Interviewer: How does a binder grip a surface that mixes greasy leucines, acidic glutamates and exposed backbone? That is the problem at this site on an SCP domain-containing protein from Hyphomicrobiales.

The target's sequence: MTPRVDRRFAILLPLALIAGCASPRRRSFSGTPVLRPVDAKAAAAAISSYRRRSGLGAVRPDQILTTAAEQQARAVAAAGDLSHGDFAGRMERLGQDAAWENLALGPTTIAGVIQLWRESPGHDRNLLMRDATRIGIARVDAEAPYWALVLAR

The starting nanobody: QVQLVESGGGLVQPGGSLRLSCAASGIDYRILAMGWYRQAPGKQRELVARSLRFDPPEYADSVKGRFTISRDNDKSTVYLQMNSLKPEDTAVYYCNIIGRSRSTGTQFLSWGQGTQVTVSS

The predicted pose of the binder on its target:
Amino acid sequence: MTPRVDRRFAILLPLALIAGCASPRRRSFSGTPVLRPVDAKAAAAAISSYRRRSGLGAVRPDQILTTAAEQQARAVAAAGDLSHGDFAGRMERLGQDAAWENLALGPTTIAGVIQLWRESPGHDRNLLMRDATRIGIARVDAEAPYWALVLAR
Amino acid sequence: QVQLVESGGGLVQPGGSLRLSCAASGIDYRILAMGWYRQAPGKQRELVARSLRFDPPEYADSVKGRFTISRDNDKSTVYLQMNSLKPEDTAVYYCNIIGRSRSTGTQFLSWGQGTQVTVSS
């Protein structure tokens, strides 16, 4: 069986994720977005437990990916719009040769955001990337919580 | 395309109660969260209560124990029961939703037009 796409490079984007055109009224929040602490070990453990049920290896927190996730969560919160932007370029500049990104709006817990991603086929695929071994995760609050998760080899 | 219909605002004396309703319509999305925000004159809009699909409800500290959010998933409607109302609860109350398109998976946030709540003697 021949793969149609190189998994190492073709899985850089959750497919459903092109930013919506004009975001409706996300700009009505006039306060400064606030970075909220996320228990990275708990997030990695929850994702690893889910991956193990699919026969996949665990993931661990990574500081470089956490910083990238924080920058992305701030960016999408400030824009009021879930856009990956130049994700491939960002990962290349950080020396990541295989990486994937999930974004979300709304959940207030690690369990909630993971469940939201599991219910979306493109986001779920990223959680279950065979080559992923590291993650970074961040939450920035504006009118609602914005989340970014980066997975990498 | 989502439509939000709000009701239940009005004038009430301190210590009184009101119940706000917000119904969301449309079929090409799944509702992930429904919530109530408020904006008093000269102040920023603030979260009051939010009902979440996967998480416990969230409340502002100033309303805990007095306000209760509830949701009727069959009707795509969120309610805010407001008890023990105080003058500082006076504001325009806005409903919003966070939805996800069933066809694209894209999330969005949409607002209602607001309903006035006035608490005065």

Designer: Every structure and binding effect here is a computed prediction, not a measurement. Numbering runs sequentially along each chain, without an antibody scheme. In the starting model, the binder's CDR2 lies against a target helix bearing Leu116 and Glu119 and a loop bearing Thr108. CDR3 covers the target's strand at Leu105, and the framework reaches its Glu143.

Interviewer: Each candidate is compared with the baseline, the best design so far. Leu32, in CDR1, rests against the target's Leu116. Would you expect Leu32→Phe to destabilise the complex?

Designer: No, predicted stability stays about the same, and the baseline stands. The ring also reaches the target's Gly106 and Pro107, but the binder shifts and its Leu52 leaves the target's Thr108. Gains and losses may cancel.

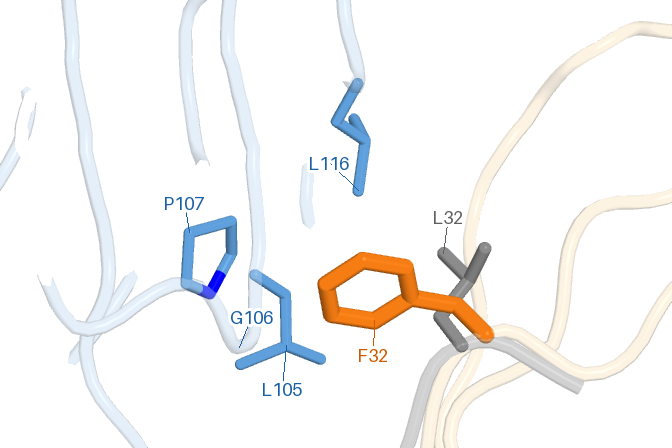
Leu32→Phe beside the target's Gly106, Pro107 and Leu116, with the old side chain gray, the new one orange and target residues blue. Only one of the repeated predictions is pictured each time, with dashes for its possible hydrogen bonds; some don't hold up in repeat predictions, and the text doesn't count them.

Interviewer: Phe108, in CDR3, has no lasting contact with the target. Does Phe108→Tyr improve binding?

Designer: No, predicted binding is worse, so the swap is dropped. The model cannot place this candidate reliably, and the contacts don't explain why one hydroxyl matters.

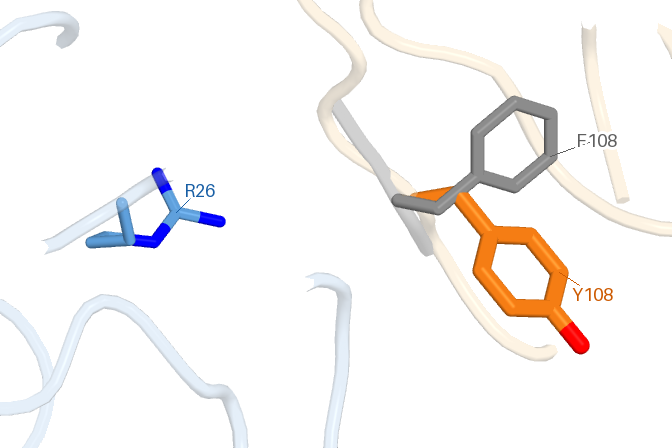
Phe108→Tyr with the target's Arg26.

Interviewer: Arg50, in CDR2, grazes the target around Gly106, Thr108 and Glu143. In CDR3, Ile98 sits on the target's Leu105 and Thr104 has no regular partner. With Arg50→Asp/Ile98→Leu/Thr104→Ile, should the binder improve?

Designer: No, expect a steep decline, with no dependable pose. An aspartate near the target's Glu143 could be repelled, though three simultaneous swaps leave the cause open.

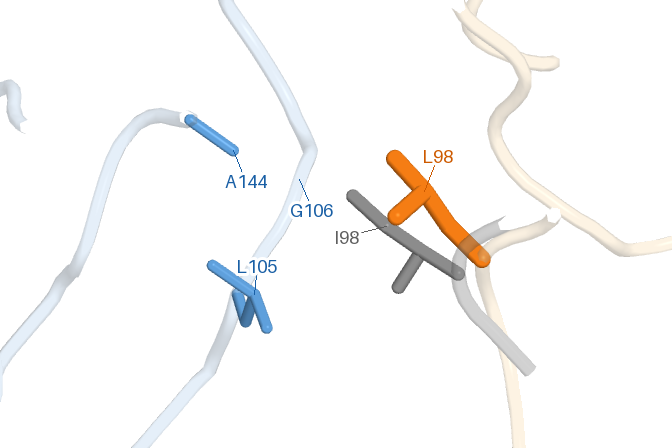
Ile98→Leu, laid onto the baseline's pose, with the target's Leu105, Gly106 and Ala144.

Interviewer: Gln107, in CDR3, nestles against the target's Leu82, Ala104 and Leu105, and hydrogen-bonds to that last residue's backbone. Evaluate the effect on affinity of Arg50→Phe/Thr104→Ala/Gln107→Glu.

Designer: Predicted affinity falls sharply, and the pose is again uncertain. Glutamate would put a charge among hydrophobic groups and lacks glutamine's hydrogen-bond donor. Losing Arg50 could matter just as much.

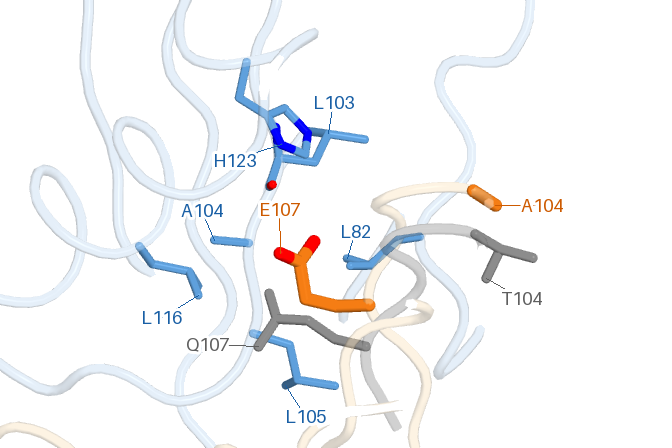
Gln107→Glu/Thr104→Ala with the target's Leu82, Ala104, Leu105 and Leu116.

Interviewer: Asp55, in CDR2, hydrogen-bonds to the target's Thr108 and Thr109. Arg100, in CDR3, bonds to the target's Leu116 backbone and pairs with its Glu119. Would Asp55→Gln/Arg100→Lys/Gln107→Asn destabilise the complex?

Designer: Yes, it is likely destabilised severely, and no convincing pose emerges. The swaps look mild, but each alters the reach or geometry of a hydrogen-bonding group, perhaps too much when combined. The starting design remains the baseline.

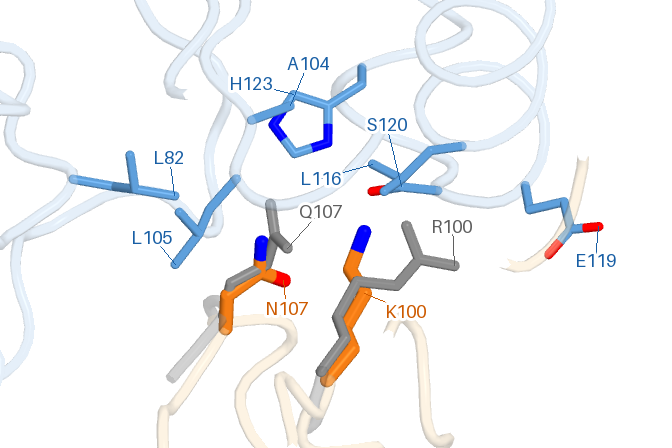
Gln107→Asn/Arg100→Lys, laid onto the baseline's pose, with the target's Leu105, Leu116 and Glu119.

Interviewer: In CDR2, Phe54 lies along the target's Gly112, Gln115, Leu116 and Glu119, while Pro57 makes no persistent contact. Does Phe54→Tyr/Pro57→Asn improve binding?

Designer: Yes, predicted binding improves, and both swaps enter the baseline. Tyr54 keeps the ring's contacts and adds a hydrogen bond to the target's Glu119. That is a plausible reason, although Asn57, still without a partner, could influence the loop's shape.

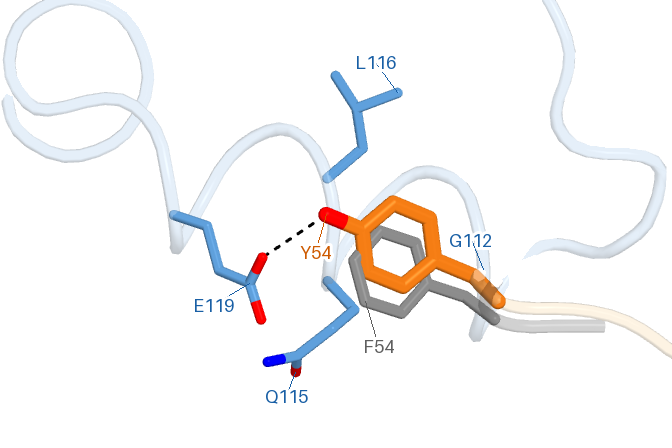
Phe54→Tyr against the target's Gly112, Gln115, Leu116 and Glu119.

Interviewer: In this baseline, Arg50 hydrogen-bonds to the target's Glu143 backbone and leans on its Ala144. Should we expect improvement from Arg50→Ile?

Designer: No, expect a large decline, with no trustworthy pose. This swap comes alone, so position 50 itself matters. Arginine's length and positive, hydrogen-donating tip probably suit this acidic loop, and isoleucine, aspartate and phenylalanine all lack that tip.

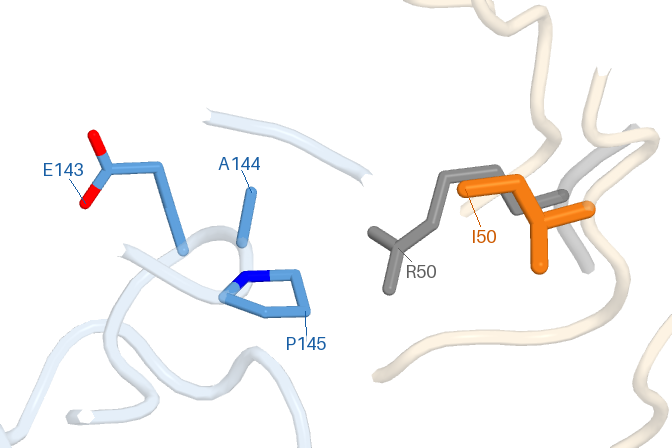
Arg50→Ile near the target's Glu143, Ala144 and Pro145.

Interviewer: Arg100's steady contact is now its hydrogen bond to the target's Leu116 backbone. What does Arg100→Met do to affinity?

Designer: It has no discernible effect on predicted affinity, so arginine stays. Methionine gives up the hydrogen bond and settles against the target's Leu116, apparently an even trade.

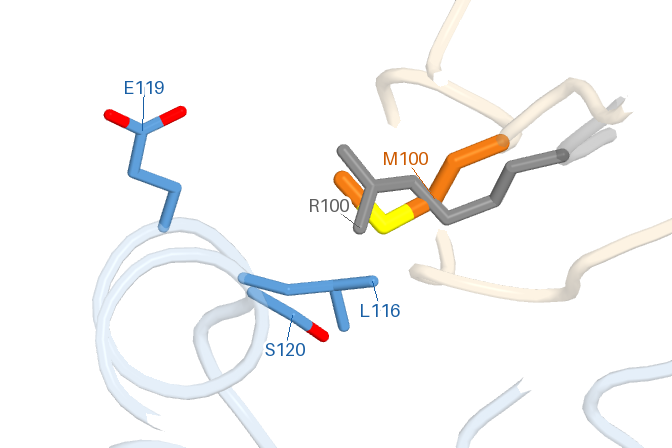
Arg100→Met with the target's Leu116, Glu119 and Ser120.

Interviewer: Leu109, in CDR3, touches the target's Leu105 and Glu143. Would you expect Leu109→Met to destabilise the complex?

Designer: No, it is likely stabilised a great deal, and Met109 joins the baseline. It touches only the target's Leu105, and the binder repositions. Framework Arg45 gains a salt bridge to the target's Glu143 and framework Trp111 packs against that glutamate, while the binder's Arg50 loses its contacts there. The flexible, unbranched methionine may let the framework seat better.

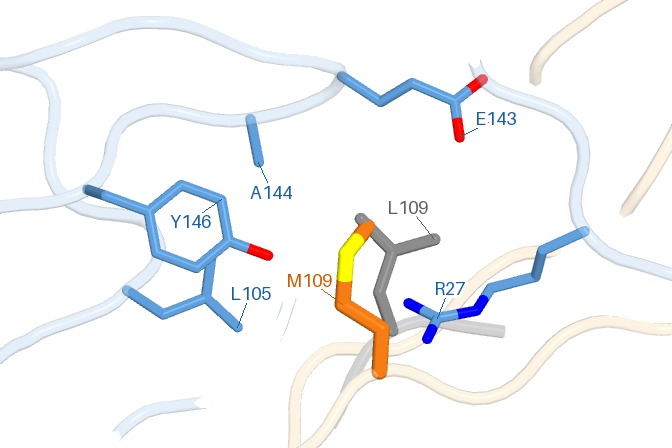
Leu109→Met with the target's Arg27, Leu105 and Glu143.

Interviewer: Leu32 still rests on the target's Leu116. Does Leu32→Arg improve binding?

Designer: No, binding is predicted to worsen, and leucine stays. Arginine keeps that contact, but the pose moves. Despite new backbone hydrogen bonds, the binder's Gln107 loses packing on the target's Ala104 and Leu105, and its Tyr54 leaves the target's Gly112. The binder's Arg45 also nears the target's like-charged Arg27. A charge probably fits this greasy spot poorly, since bulky but neutral phenylalanine is tolerated.

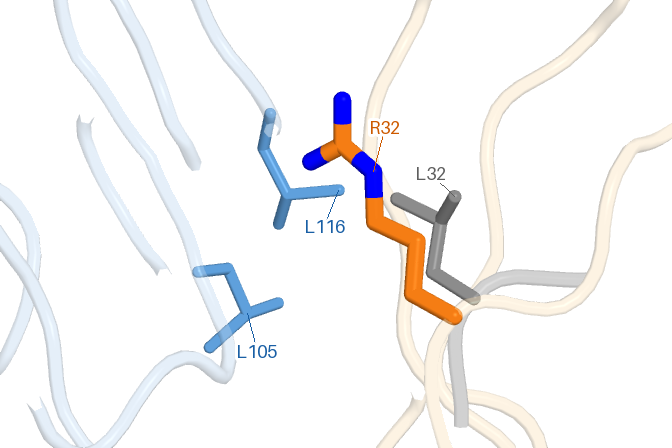
Leu32→Arg with the target's Leu105 and Leu116.

Interviewer: Tyr54 holds the target's helix, and Gln107 now touches the target's Leu116 as well as its earlier partners. If we introduce Tyr54→Arg/Gln107→Arg, should the binder improve?

Designer: No, expect a major decline, without a reliable pose. Losing the ring and pushing a long, charged side chain among leucines could each be costly. Neither swap is kept.

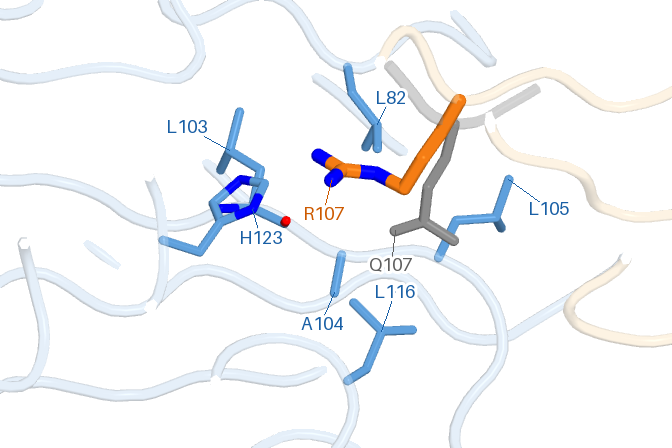
Gln107→Arg, laid onto the baseline's pose, with the target's Leu82, Leu105 and Leu116.

Interviewer: Arg30 in CDR1 and Arg53 in CDR2 both form salt bridges with the target's Glu119, and Leu52 brushes its Gly106 and Pro107. Evaluate Arg30→Ile/Leu52→Ile/Arg53→Lys.

Designer: Predicted affinity hardly changes, and the baseline holds. Both bridges go, and in the shifted pose the binder's Leu32 leaves the target's Leu116, while Ile52 packs more closely on the target's Gly106 and Pro107. Either that compensates or the bridges are worth little, as is common where water competes.

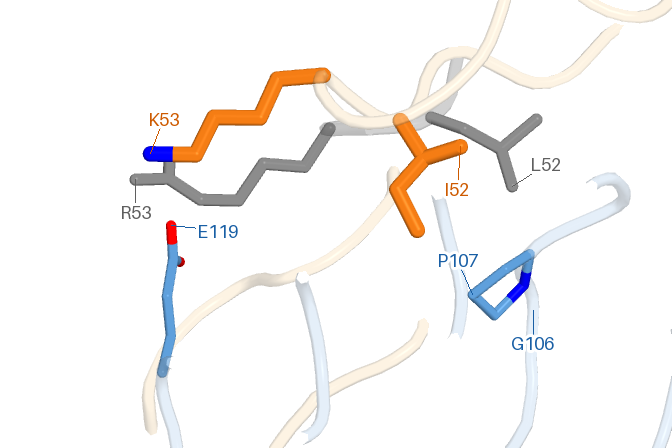
Leu52→Ile/Arg53→Lys with the target's Gly106, Pro107 and Glu119.

Interviewer: Leu32 meets the target's Leu116, Thr104 has no steady partner, and Phe108 now skims the target's Leu105. Would Leu32→Ile/Thr104→Asn/Phe108→Trp destabilise the complex?

Designer: No, it is likely stabilised, and all three carry forward. Their own contacts are essentially unchanged. The binder's Asp55 gains a hydrogen bond to the target's Thr109 backbone, while its Arg45 approaches the target's Arg27. Both changes also accompany Leu32→Arg, so they don't explain the gain, and no single swap can take credit.

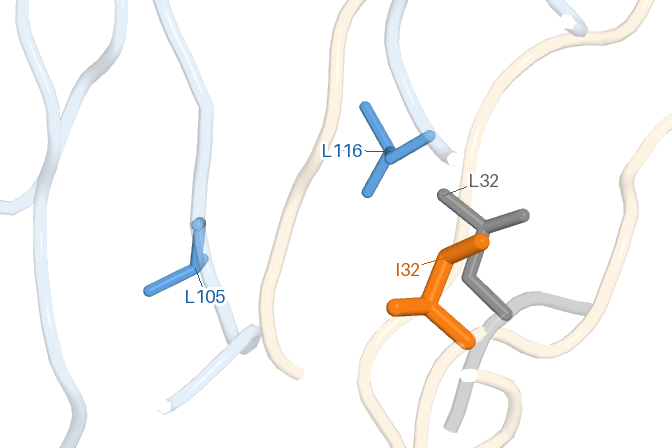
Leu32→Ile with the target's Leu105 and Leu116.

Interviewer: Arg30 pairs with the target's Glu119, and Asn104 has no lasting contact. Does Arg30→Ser/Asn104→Thr improve binding?

Designer: No, it's predicted to be roughly neutral, so the baseline is unchanged. Neither new residue holds on to the target. This again suggests that Arg30's bridge is dispensable, and that Asn104 contributes little.

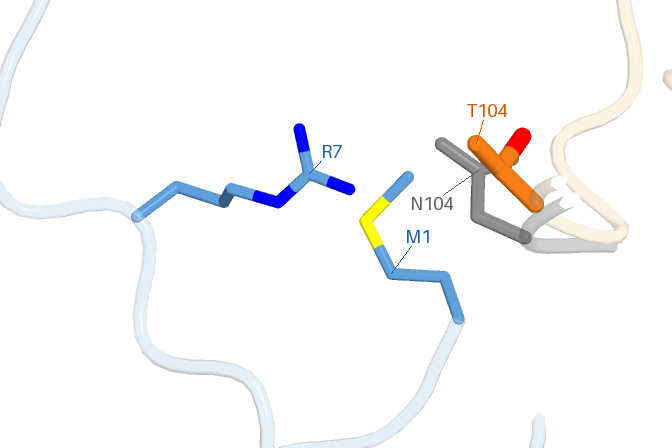
Asn104→Thr with the target's Met1 and Arg7.

Interviewer: Tyr54 bonds to the target's Glu119, Asn104 remains unpartnered, and Gln107 grips the target's strand and nearby leucines. Should we expect improvement from Tyr54→Phe/Asn104→Arg/Gln107→Pro?

Designer: No, expect a heavy decline. Phe54 keeps its packing but loses the hydrogen bond, and Arg104 finds no steady partner. Pro107 touches only the target's Leu82, and the shifted pose costs the binder's Asp55 some contacts. Proline can donate no hydrogen bond and is my main suspect, though its effect isn't isolated.

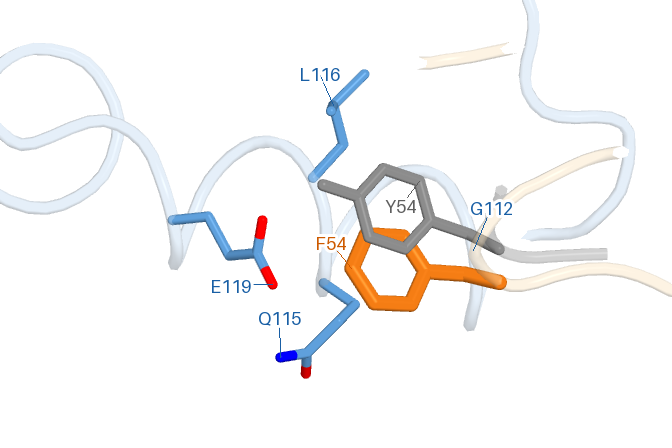
Tyr54→Phe against the target's Gly112, Gln115, Leu116 and Glu119.

Interviewer: Which design comes out best overall?

Designer: The one carrying Leu32→Ile/Phe54→Tyr/Pro57→Asn/Thr104→Asn/Phe108→Trp/Leu109→Met. It is predicted to bind far better than the start, with a confidently modelled interface.

Its sequence: QVQLVESGGGLVQPGGSLRLSCAASGIDYRIIAMGWYRQAPGKQRELVARSLRYDPNEYADSVKGRFTISRDNDKSTVYLQMNSLKPEDTAVYYCNIIGRSRSNGTQWMSWGQGTQVTVSS

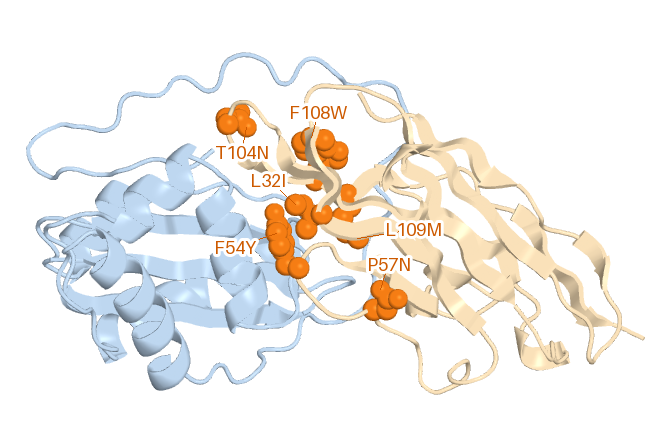
The whole final complex, with the target pale blue, the binder pale orange and side chains that differ from the start as orange spheres.

Interviewer: What does this target want from a binder?

Designer: The predictions favor hydrophobic cover for its leucines, edged with hydrogen bonds. On the binder, that means an uncharged, greasy residue at 32 against the target's Leu116, with Ile98 and flexible Met109 on its Leu105. They favor a tyrosine at 54 along the target's helix, Asp55 at its threonine loop, and Gln107 bonding to its strand. The framework's Tyr37, Arg45 and Trp111 engage the target's Glu143.

The binder's positions 30 and 100 look more forgiving, and 104 has no steady contact. Avoid a positive charge at 32, tyrosine at 108 and removing Arg50, although that arginine is only varied before the pose shifts. Be wary of replacing Gln107: every candidate that does so is predicted to bind far worse, though always alongside other swaps.